A lone histidine lies among the acidic, basic and aliphatic side chains of this binding site, a surface formed mostly by β-strands on a YbjN domain-containing protein from Actinomycetes.

Target sequence: MATWEDLSTFIRTEYQPAPEDDDNEELEEEPEFRIIESSEEEIRILVEYEDDRSQIVIVARERLDDSEDWVQVVSVIGRADQVDLHKLLDELGQTSVVCGAVVIGEHVVLRHAVPLVNLDINEFVDPLNFVAETADHLEEMFFPEDDY

The starting design was a helical minibinder of 79 residues: GLSLEEVKEARKEVLEIVKELAEEEGLHPEGGEKYLEDQVSRMVRIDSYDYSEENMAEMVEKVAEQIIEQYKRWVKARQ

Here is the predicted structure of the unmutated complex.
Amino acid sequence: MATWEDLSTFIRTEYQPAPEDDDNEELEEEPEFRIIESSEEEIRILVEYEDDRSQIVIVARERLDDSEDWVQVVSVIGRADQVDLHKLLDELGQTSVVCGAVVIGEHVVLRHAVPLVNLDINEFVDPLNFVAETADHLEEMFFPEDDY
Amino acid sequence: GLSLEEVKEARKEVLEIVKELAEEEGLHPEGGEKYLEDQVSRMVRIDSYDYSEENMAEMVEKVAEQIIEQYKRWVKARQ
């Protein structure tokens, strides 16, 4: 049975910081994941892509029905009033198998959730990659970088 | 954006405000307190991207207003 502490330790071990001045990492094709802040309730991960694109992915602990912890992988992709939500949902529905989009407050948020109890921690990299890749795609398509 | 420590403080402030507003409106359905706690947690987490310590008070007020409006609708749907 996986615990939040087990997952947190895995994430901290897997993504703890690469040297800032390592030029070899800037030449890699894959995005670089770096923990920027963490607590007992959530872990903030900066995902850096080529061309200075980046985004924050949050791994958050949530309790469902007072009986079961869930883990949410979320990324804020932009403000809901700055995008045609129908077109965004249509694109997401055509390109994503894993995550959905919701509006929380004034923001569009990509969200994927799994129950913690039977999580295979060693495969948790997959949902992180999926949310990050989908967020990057939608941000590039619907939220040009000059809008930040 | 707010640090996680600032998010924690903002959550406490928002929750206090929405609980007071709910009390003033007499809104006490079963599960209401958990609903408020959950919405505060989620919305502050998400909105923290757009704010800094300098304008956190603005976020607190805005989020509290949004949550109380959501809560009123949620309560009405349960009647």
């Amino acid at each position: 049975m996986a615990t939040w502490e087990d997952l947190s330790t895995f994430i901290r071990t897997e993504y703890q910081p690469a040297p800032e001045d390592d030029d070899n990492e800037e030449l890699e094709e894959e995005p670089e994941f770096r923990i920027i802040e963490s607590s007992e309730e959530e872990i903030r991960i900066l995902v850096e892509y080529e061309d200075d694109r980046s985004q924050i992915v949050i791994v958050a602990r949530e309790r469902l029905d007072d009986s079961e912890d869930w883990v949410q992988v979320v990324s804020v992709i932009g403000r809901a009033d700055q995008v045609d939500l129908h077109k965004l949902l249509d694109e997401l529905g055509q390109t994503s198998v894993v995550c959905g989009a919701v509006v929380i407050g004034e923001h569009v948020v990509l969200r994927h959730a799994v129950p913690l109890v039977n999580l295979d921690i060693n495969e948790f990299v997959d949902p992180l990659n999926f949310v990050a890749e989908t967020a990057d795609h939608l941000e590039e398509m619907f939220f040009p970088e000059d809008d930040y | 954006g707010l640090s996680l420590e600032e998010v924690k403080e903002a959550r406490k402030e928002v929750l206090e405000i929405v609980k007071e507003l709910a009390e003033e409106e007499g809104l006490h359905p079963e599960g209401g307190e958990k609903y408020l706690e959950d919405q505060v947690s989620r919305m502050v987490r998400i909105d923290s991207y757009d704010y800094s310590e300098e304008n956190m008070a603005e976020m607190v007020e805005k989020v509290a207003e949004q949550i109380i409006e959501q809560y009123k609708r949620w309560v009405k749907a349960r009647q």

All structures and outcomes described here were computed predictions, and none was tested in the laboratory.

In the starting model, the binder's first helix and the loop before it met the target around Glu37 and Arg44. The second helix lay across the strands, reaching the histidine, His107, and the third approached the target loop bearing Glu106. Each design was made from the best design so far and compared with it.

## Design 1: Arg45→Lys

With Arg45→Lys, in the binder's second helix, the design ranked lower. Arginine had rested against target Glu42 and Ile58 and formed salt bridges with Glu42 and Glu62, whereas the lysine variant could not be placed reliably. Since the charge was preserved, arginine's longer reach and broad guanidinium group probably mattered.

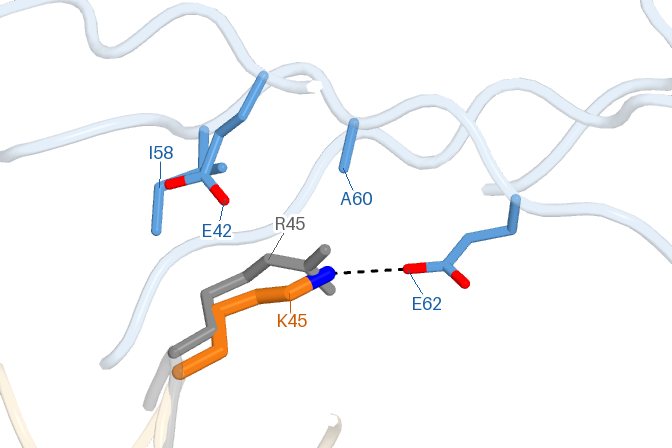
Arg45→Lys is shown with the old side chain gray, the new one orange, and target Glu42, Ile58, Ala60 and Glu62 blue. In every panel, a dashed line is a polar contact in that particular model; the text counts only contacts that most of the models share.

## Design 2: Ser3→Thr

Ser3→Thr, in the binder's opening loop, left the ranking essentially unchanged. Both side chains only grazed target Glu37 and Arg44, so the added methyl group apparently had little to act on. Serine stayed.

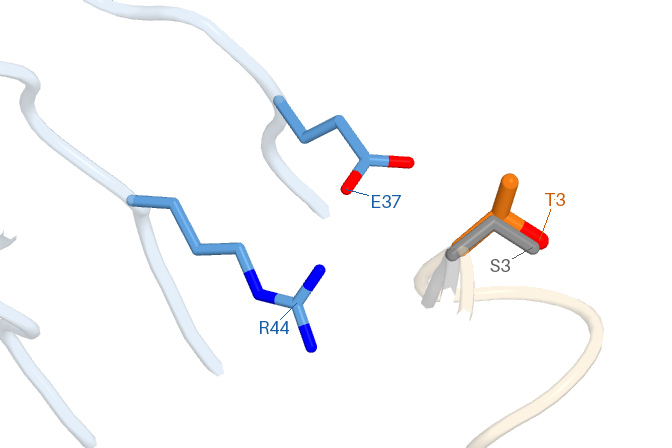
Ser3→Thr is shown beside target Glu37 and Arg44.

## Design 3: Leu4→Asn

Computed binding went down with Leu4→Asn, in the first helix. Leucine had nestled against target Glu37, Ser38, Glu42 and Arg44, with a backbone hydrogen bond to Glu37; the variant gave no trustworthy bound arrangement. Even charged residues have nonpolar stems, which probably suited leucine better than a polar amide.

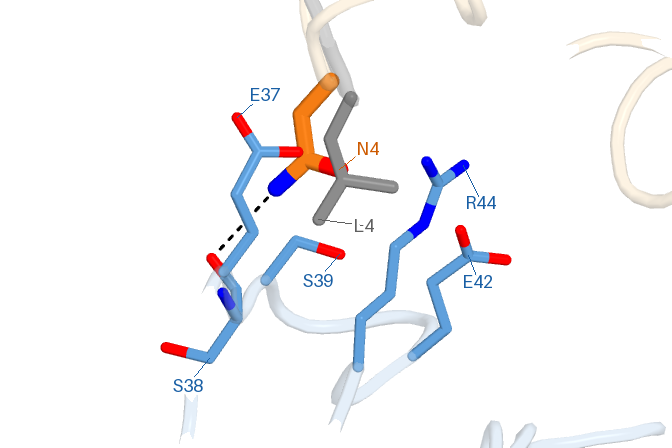
Leu4→Asn appears with target Glu37, Ser38, Ser39, Glu42 and Arg44.

## Design 4: Asp47→Glu

The modelled interface improved with Asp47→Glu, in the second helix. Aspartate had hydrogen-bonded to target His107. Glutamate kept that bond, added one to the backbone of Glu106, and lay against Gly105, Glu106 and His107, suggesting that the extra methylene brought the loop within reach.

Elsewhere, binder Met43 settled onto target Ile104 and Gly105, while binder Ser48 lost its hydrogen bond to Arg44. Binder Lys62 lost both its salt bridge with Glu106 and its unfavorable proximity to Arg79. The edit was carried forward.

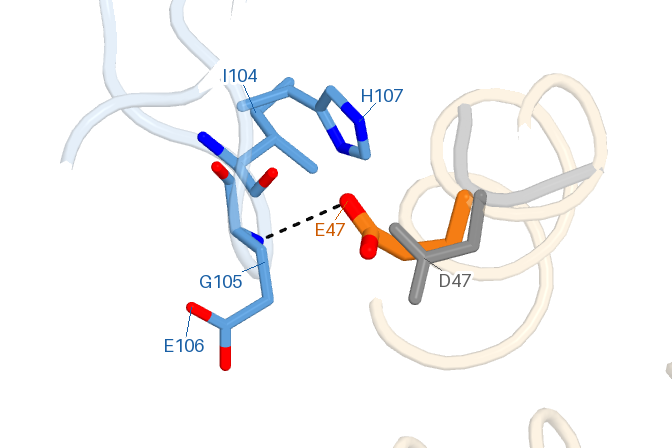
Asp47→Glu is shown with target residues Ile104 through His107.

## Design 5: Lys62→Arg and Gln66→Ile

Together, Lys62→Arg and Gln66→Ile in the third helix brought a predicted gain. Where lysine had been left without a steady partner, arginine leaned on target Glu106 and formed a salt bridge with it. Isoleucine traded glutamine's hydrogen bond to Glu106 for packing, and a salt bridge appeared between binder Lys34 and target Asp66. The contributions of the two edits could not be separated, and both were kept.

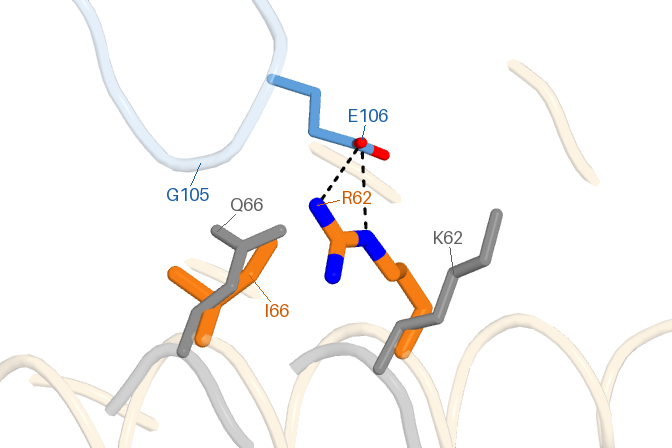
Lys62→Arg and Gln66→Ile appear beside target Gly105 and Glu106.

## Design 6: Leu2→Ala

Leu2→Ala, in the opening loop, produced a predicted loss. Leucine's backbone hydrogen bond to target Arg44 gave way to glancing contact with Glu37 and Arg44, and binder Ile46 no longer rested on His107. Alanine has the same backbone atoms, so the larger side chain may have helped indirectly, by positioning the loop.

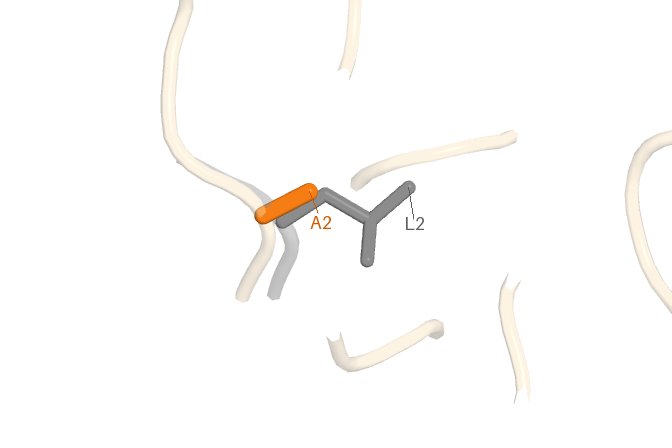
Leu2→Ala is shown with no target residue near enough to be drawn.

## Design 7: Glu47→Val

The modelled interface deteriorated after Glu47→Val. Valine still touched target His107 but gave up the contacts with Gly105 and Glu106, along with the hydrogen bonds. Binder Arg62 also stopped packing against Glu106, although binder Ser48 regained its bond to Arg44. Glutamate's reach and hydrogen bonding seemingly outweighed the cost of sitting near the like charge of Glu106.

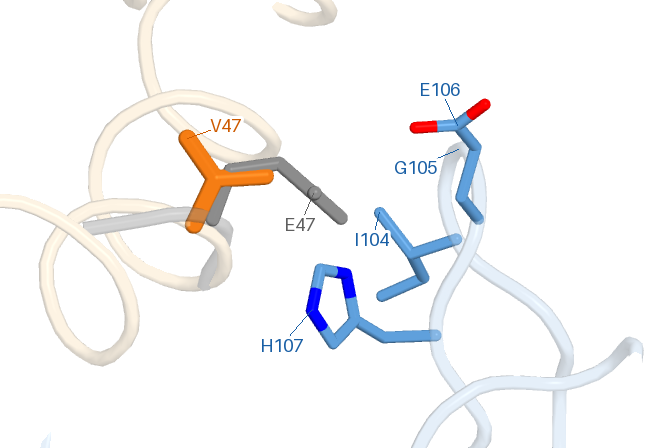
Glu47→Val appears alongside target Ile104, Gly105, Glu106 and His107.

## Design 8: Val7→Met and Ile46→Arg

The design combining Val7→Met in the first helix with Ile46→Arg in the second ranked far lower. Valine had merely brushed target Arg44, but isoleucine had sat against Val76, Ile104, His107 and Val109. No dependable complex emerged for the variant. Forcing a charge into that largely nonpolar patch was the likelier cause, though neither edit was tried alone.

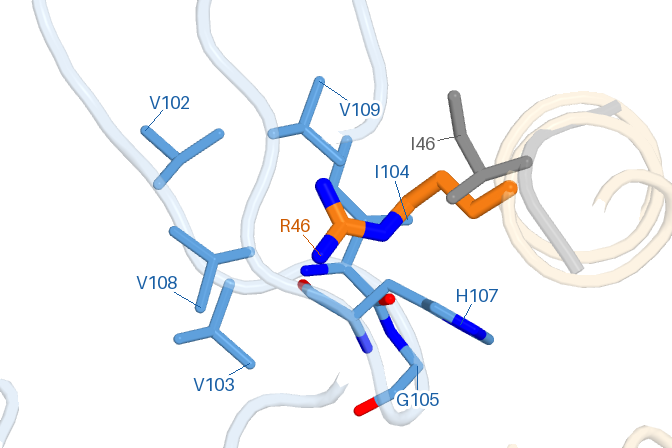
Ile46→Arg is shown with the variant laid onto the earlier design's pose, near target residues including Ile104, His107 and Val109.

## Design 9: Met43→Gln

Met43→Gln, in the second helix, sent computed binding down. Methionine had covered target Ile104 and Gly105, which glutamine scarcely contacted. The two side chains are similar in length, so the difference probably lay in methionine's nonpolar character.

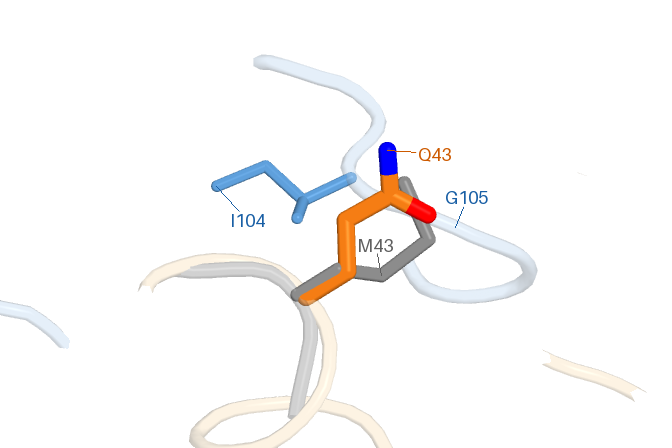
Met43→Gln is shown next to target Ile104 and Gly105.

## Design 10: Asp50→Tyr

Asp50→Tyr, also in the second helix, made no appreciable difference to the ranking. Aspartate had formed a salt bridge with target Arg79 while touching and hydrogen-bonding to His107. Tyrosine instead lay against Val76 and His107. Binder Arg45 gained contact with Ala60, but binder Ile46 and Tyr49 lost their packing against His107 and Val76, respectively. The exchanges appeared to balance, and aspartate was retained.

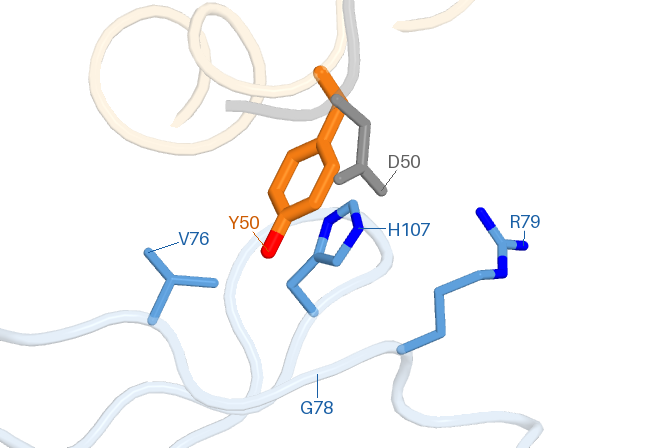
Asp50→Tyr appears with target Val76, Gly78, Arg79 and His107.

## Design 11: Asp50→Trp and Arg62→Glu

Pairing Asp50→Trp with Arg62→Glu caused a large predicted loss. Tryptophan contacted target Val76 and His107 and kept a hydrogen bond to the histidine, but forfeited the Arg79 salt bridge. As with tyrosine, binder Arg45 gained Ala60 and binder Ile46 lost His107. At binder position 62, the salt bridge with target Glu106 became a meeting of negative charges. Given that tyrosine had been tolerated, this repulsion was a plausible cause, although a penalty from tryptophan's bulk could not be excluded.

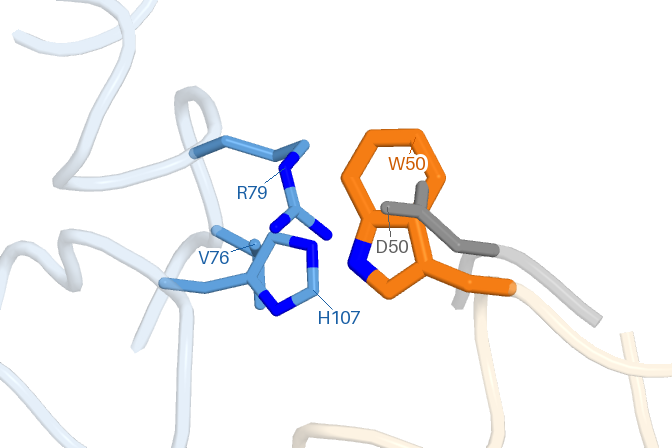
Asp50→Trp is shown with target Val76, Arg79 and His107.

## Design 12: Leu4→Tyr and Tyr49→Leu

With Leu4→Tyr in the first helix and Tyr49→Leu in the second, computed binding held about level. Tyr4 preserved the backbone bond and packing with target Glu37, but touched Ser39 in place of Ser38, Glu42 and Arg44. Leu49 met target Arg44 and Ile56, where tyrosine had met Ile56 and Val76. The salt bridge from binder Lys34 to target Asp66 disappeared. The edits might each have been neutral or might have cancelled, and the pair was set aside.

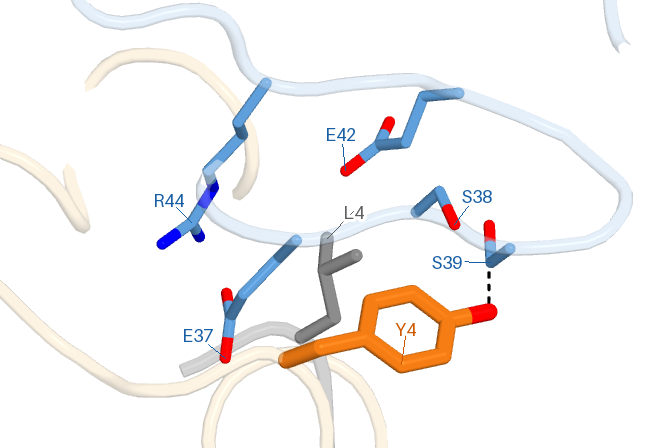
Leu4→Tyr appears beside target Glu37, Ser38, Ser39, Glu42 and Arg44.

## Design 13: Leu4→Lys

Leu4→Lys made the modelled interface deteriorate sharply. Lysine only skimmed target Glu37, Ser38 and Ser39, losing leucine's packing and its backbone bond to Glu37. The backbone bond between binder Leu2 and target Arg44 went too. Despite the nearby glutamates, a positive charge seemed a poor substitute for nonpolar packing in holding this end of the binder in place.

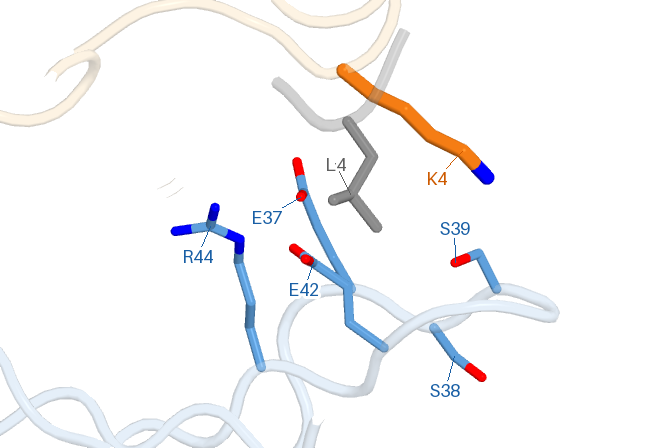
Leu4→Lys is shown with target Glu37 through Ser39, Glu42 and Arg44.

## Design 14: Lys34→Arg

Lys34→Arg, in the second helix, ranked about even with the best design so far. Either side chain formed a salt bridge with target Asp66, suggesting that the shape of the positive group mattered little here. Lysine remained.

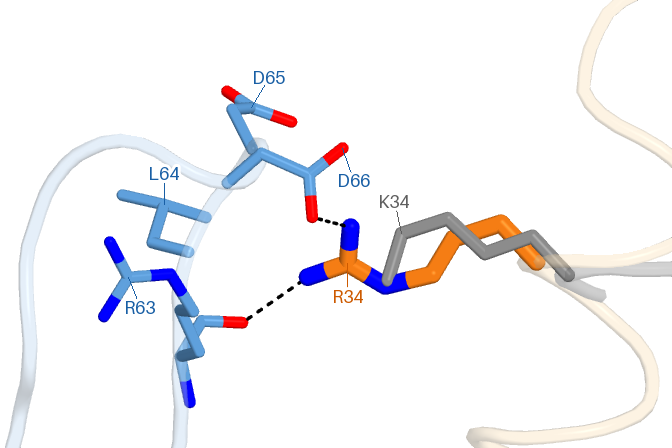
Lys34→Arg appears near target Arg63, Leu64, Asp65 and Asp66.

## Design 15: Asp50→Glu

Asp50→Glu brought neither a clear predicted gain nor a loss. Glutamate reproduced aspartate's salt bridge with target Arg79 and its hydrogen bond and packing with His107, while binder Ile46 slipped from His107 and binder Tyr49 from Val76. Aspartate apparently already reached its partners, and it was kept.

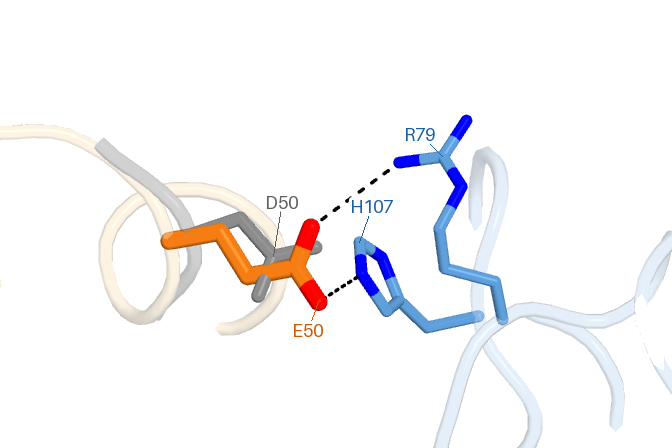
Asp50→Glu is shown beside target Arg79 and His107.

## Design 16: Tyr49→Leu

Made alone, Tyr49→Leu sent computed binding up. Tyrosine had contacted target Ile56 and Val76; leucine kept both and added Ile58, probably because its compact, branched shape fitted this aliphatic patch better. Binder Arg45 gained contact with Ala60 and a backbone hydrogen bond to Arg44, and binder Ser48 bonded to Arg44 again, although binder Glu47 drew away from Gly105.

The edit was carried forward. Because Design 12 differed from this one only by Leu4→Tyr, that tyrosine had evidently offset the benefit of Leu49.

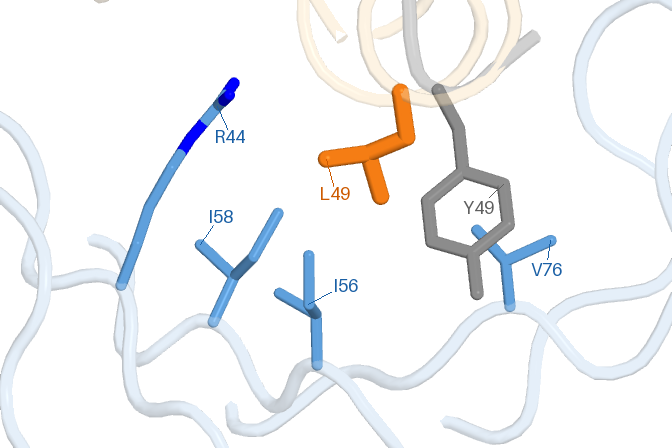
Tyr49→Leu appears with target Arg44, Ile56, Ile58 and Val76.

## What the target wants from a binder

Design 16 was the best overall and ranked far higher than the start, with a confidently predicted interface. It carried Asp47→Glu, Tyr49→Leu, Lys62→Arg and Gln66→Ile.

Final sequence: GLSLEEVKEARKEVLEIVKELAEEEGLHPEGGEKYLEDQVSRMVRIESLDYSEENMAEMVERVAEIIIEQYKRWVKARQ

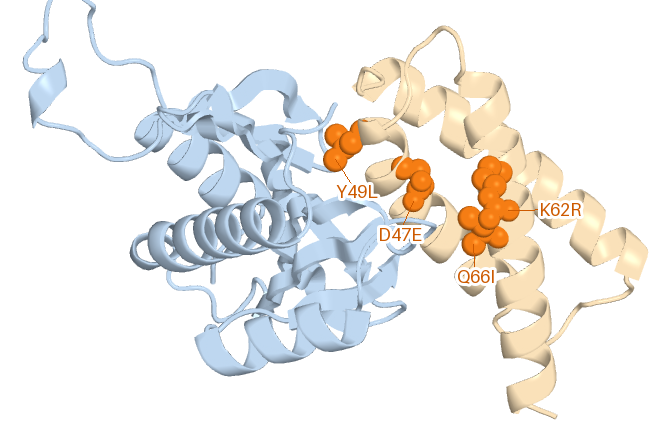
The final complex is shown with the target pale blue, the binder pale orange, and side chains that differ from the start as orange spheres.

The predictions favored a second helix with a nonpolar center: binder Met43 on target Ile104 and Gly105, Ile46 among Val76, Ile104, His107 and Val109, and Leu49 on Ile56, Ile58 and Val76. Around it, they favored polar side chains with sufficient reach, namely arginine at binder position 45 for target Glu42 and Glu62, and glutamate at 47 for His107 and the Glu106 backbone. On the flanks, they preferred leucines at binder positions 2 and 4, near target Arg44 and Glu37, and the pair Arg62 and Ile66 against target Glu106.

Binder positions 3 and 34 tolerated conservative edits, and position 50 accepted glutamate or tyrosine. The models argued against asparagine, lysine or tyrosine at position 4, glutamine at 43, and the shorter side chains tried at 2, 45 and 47. Less certainly, because the evidence came from paired edits, they also disfavored burying a charge at position 46 or facing target Glu106 with an acid at position 62.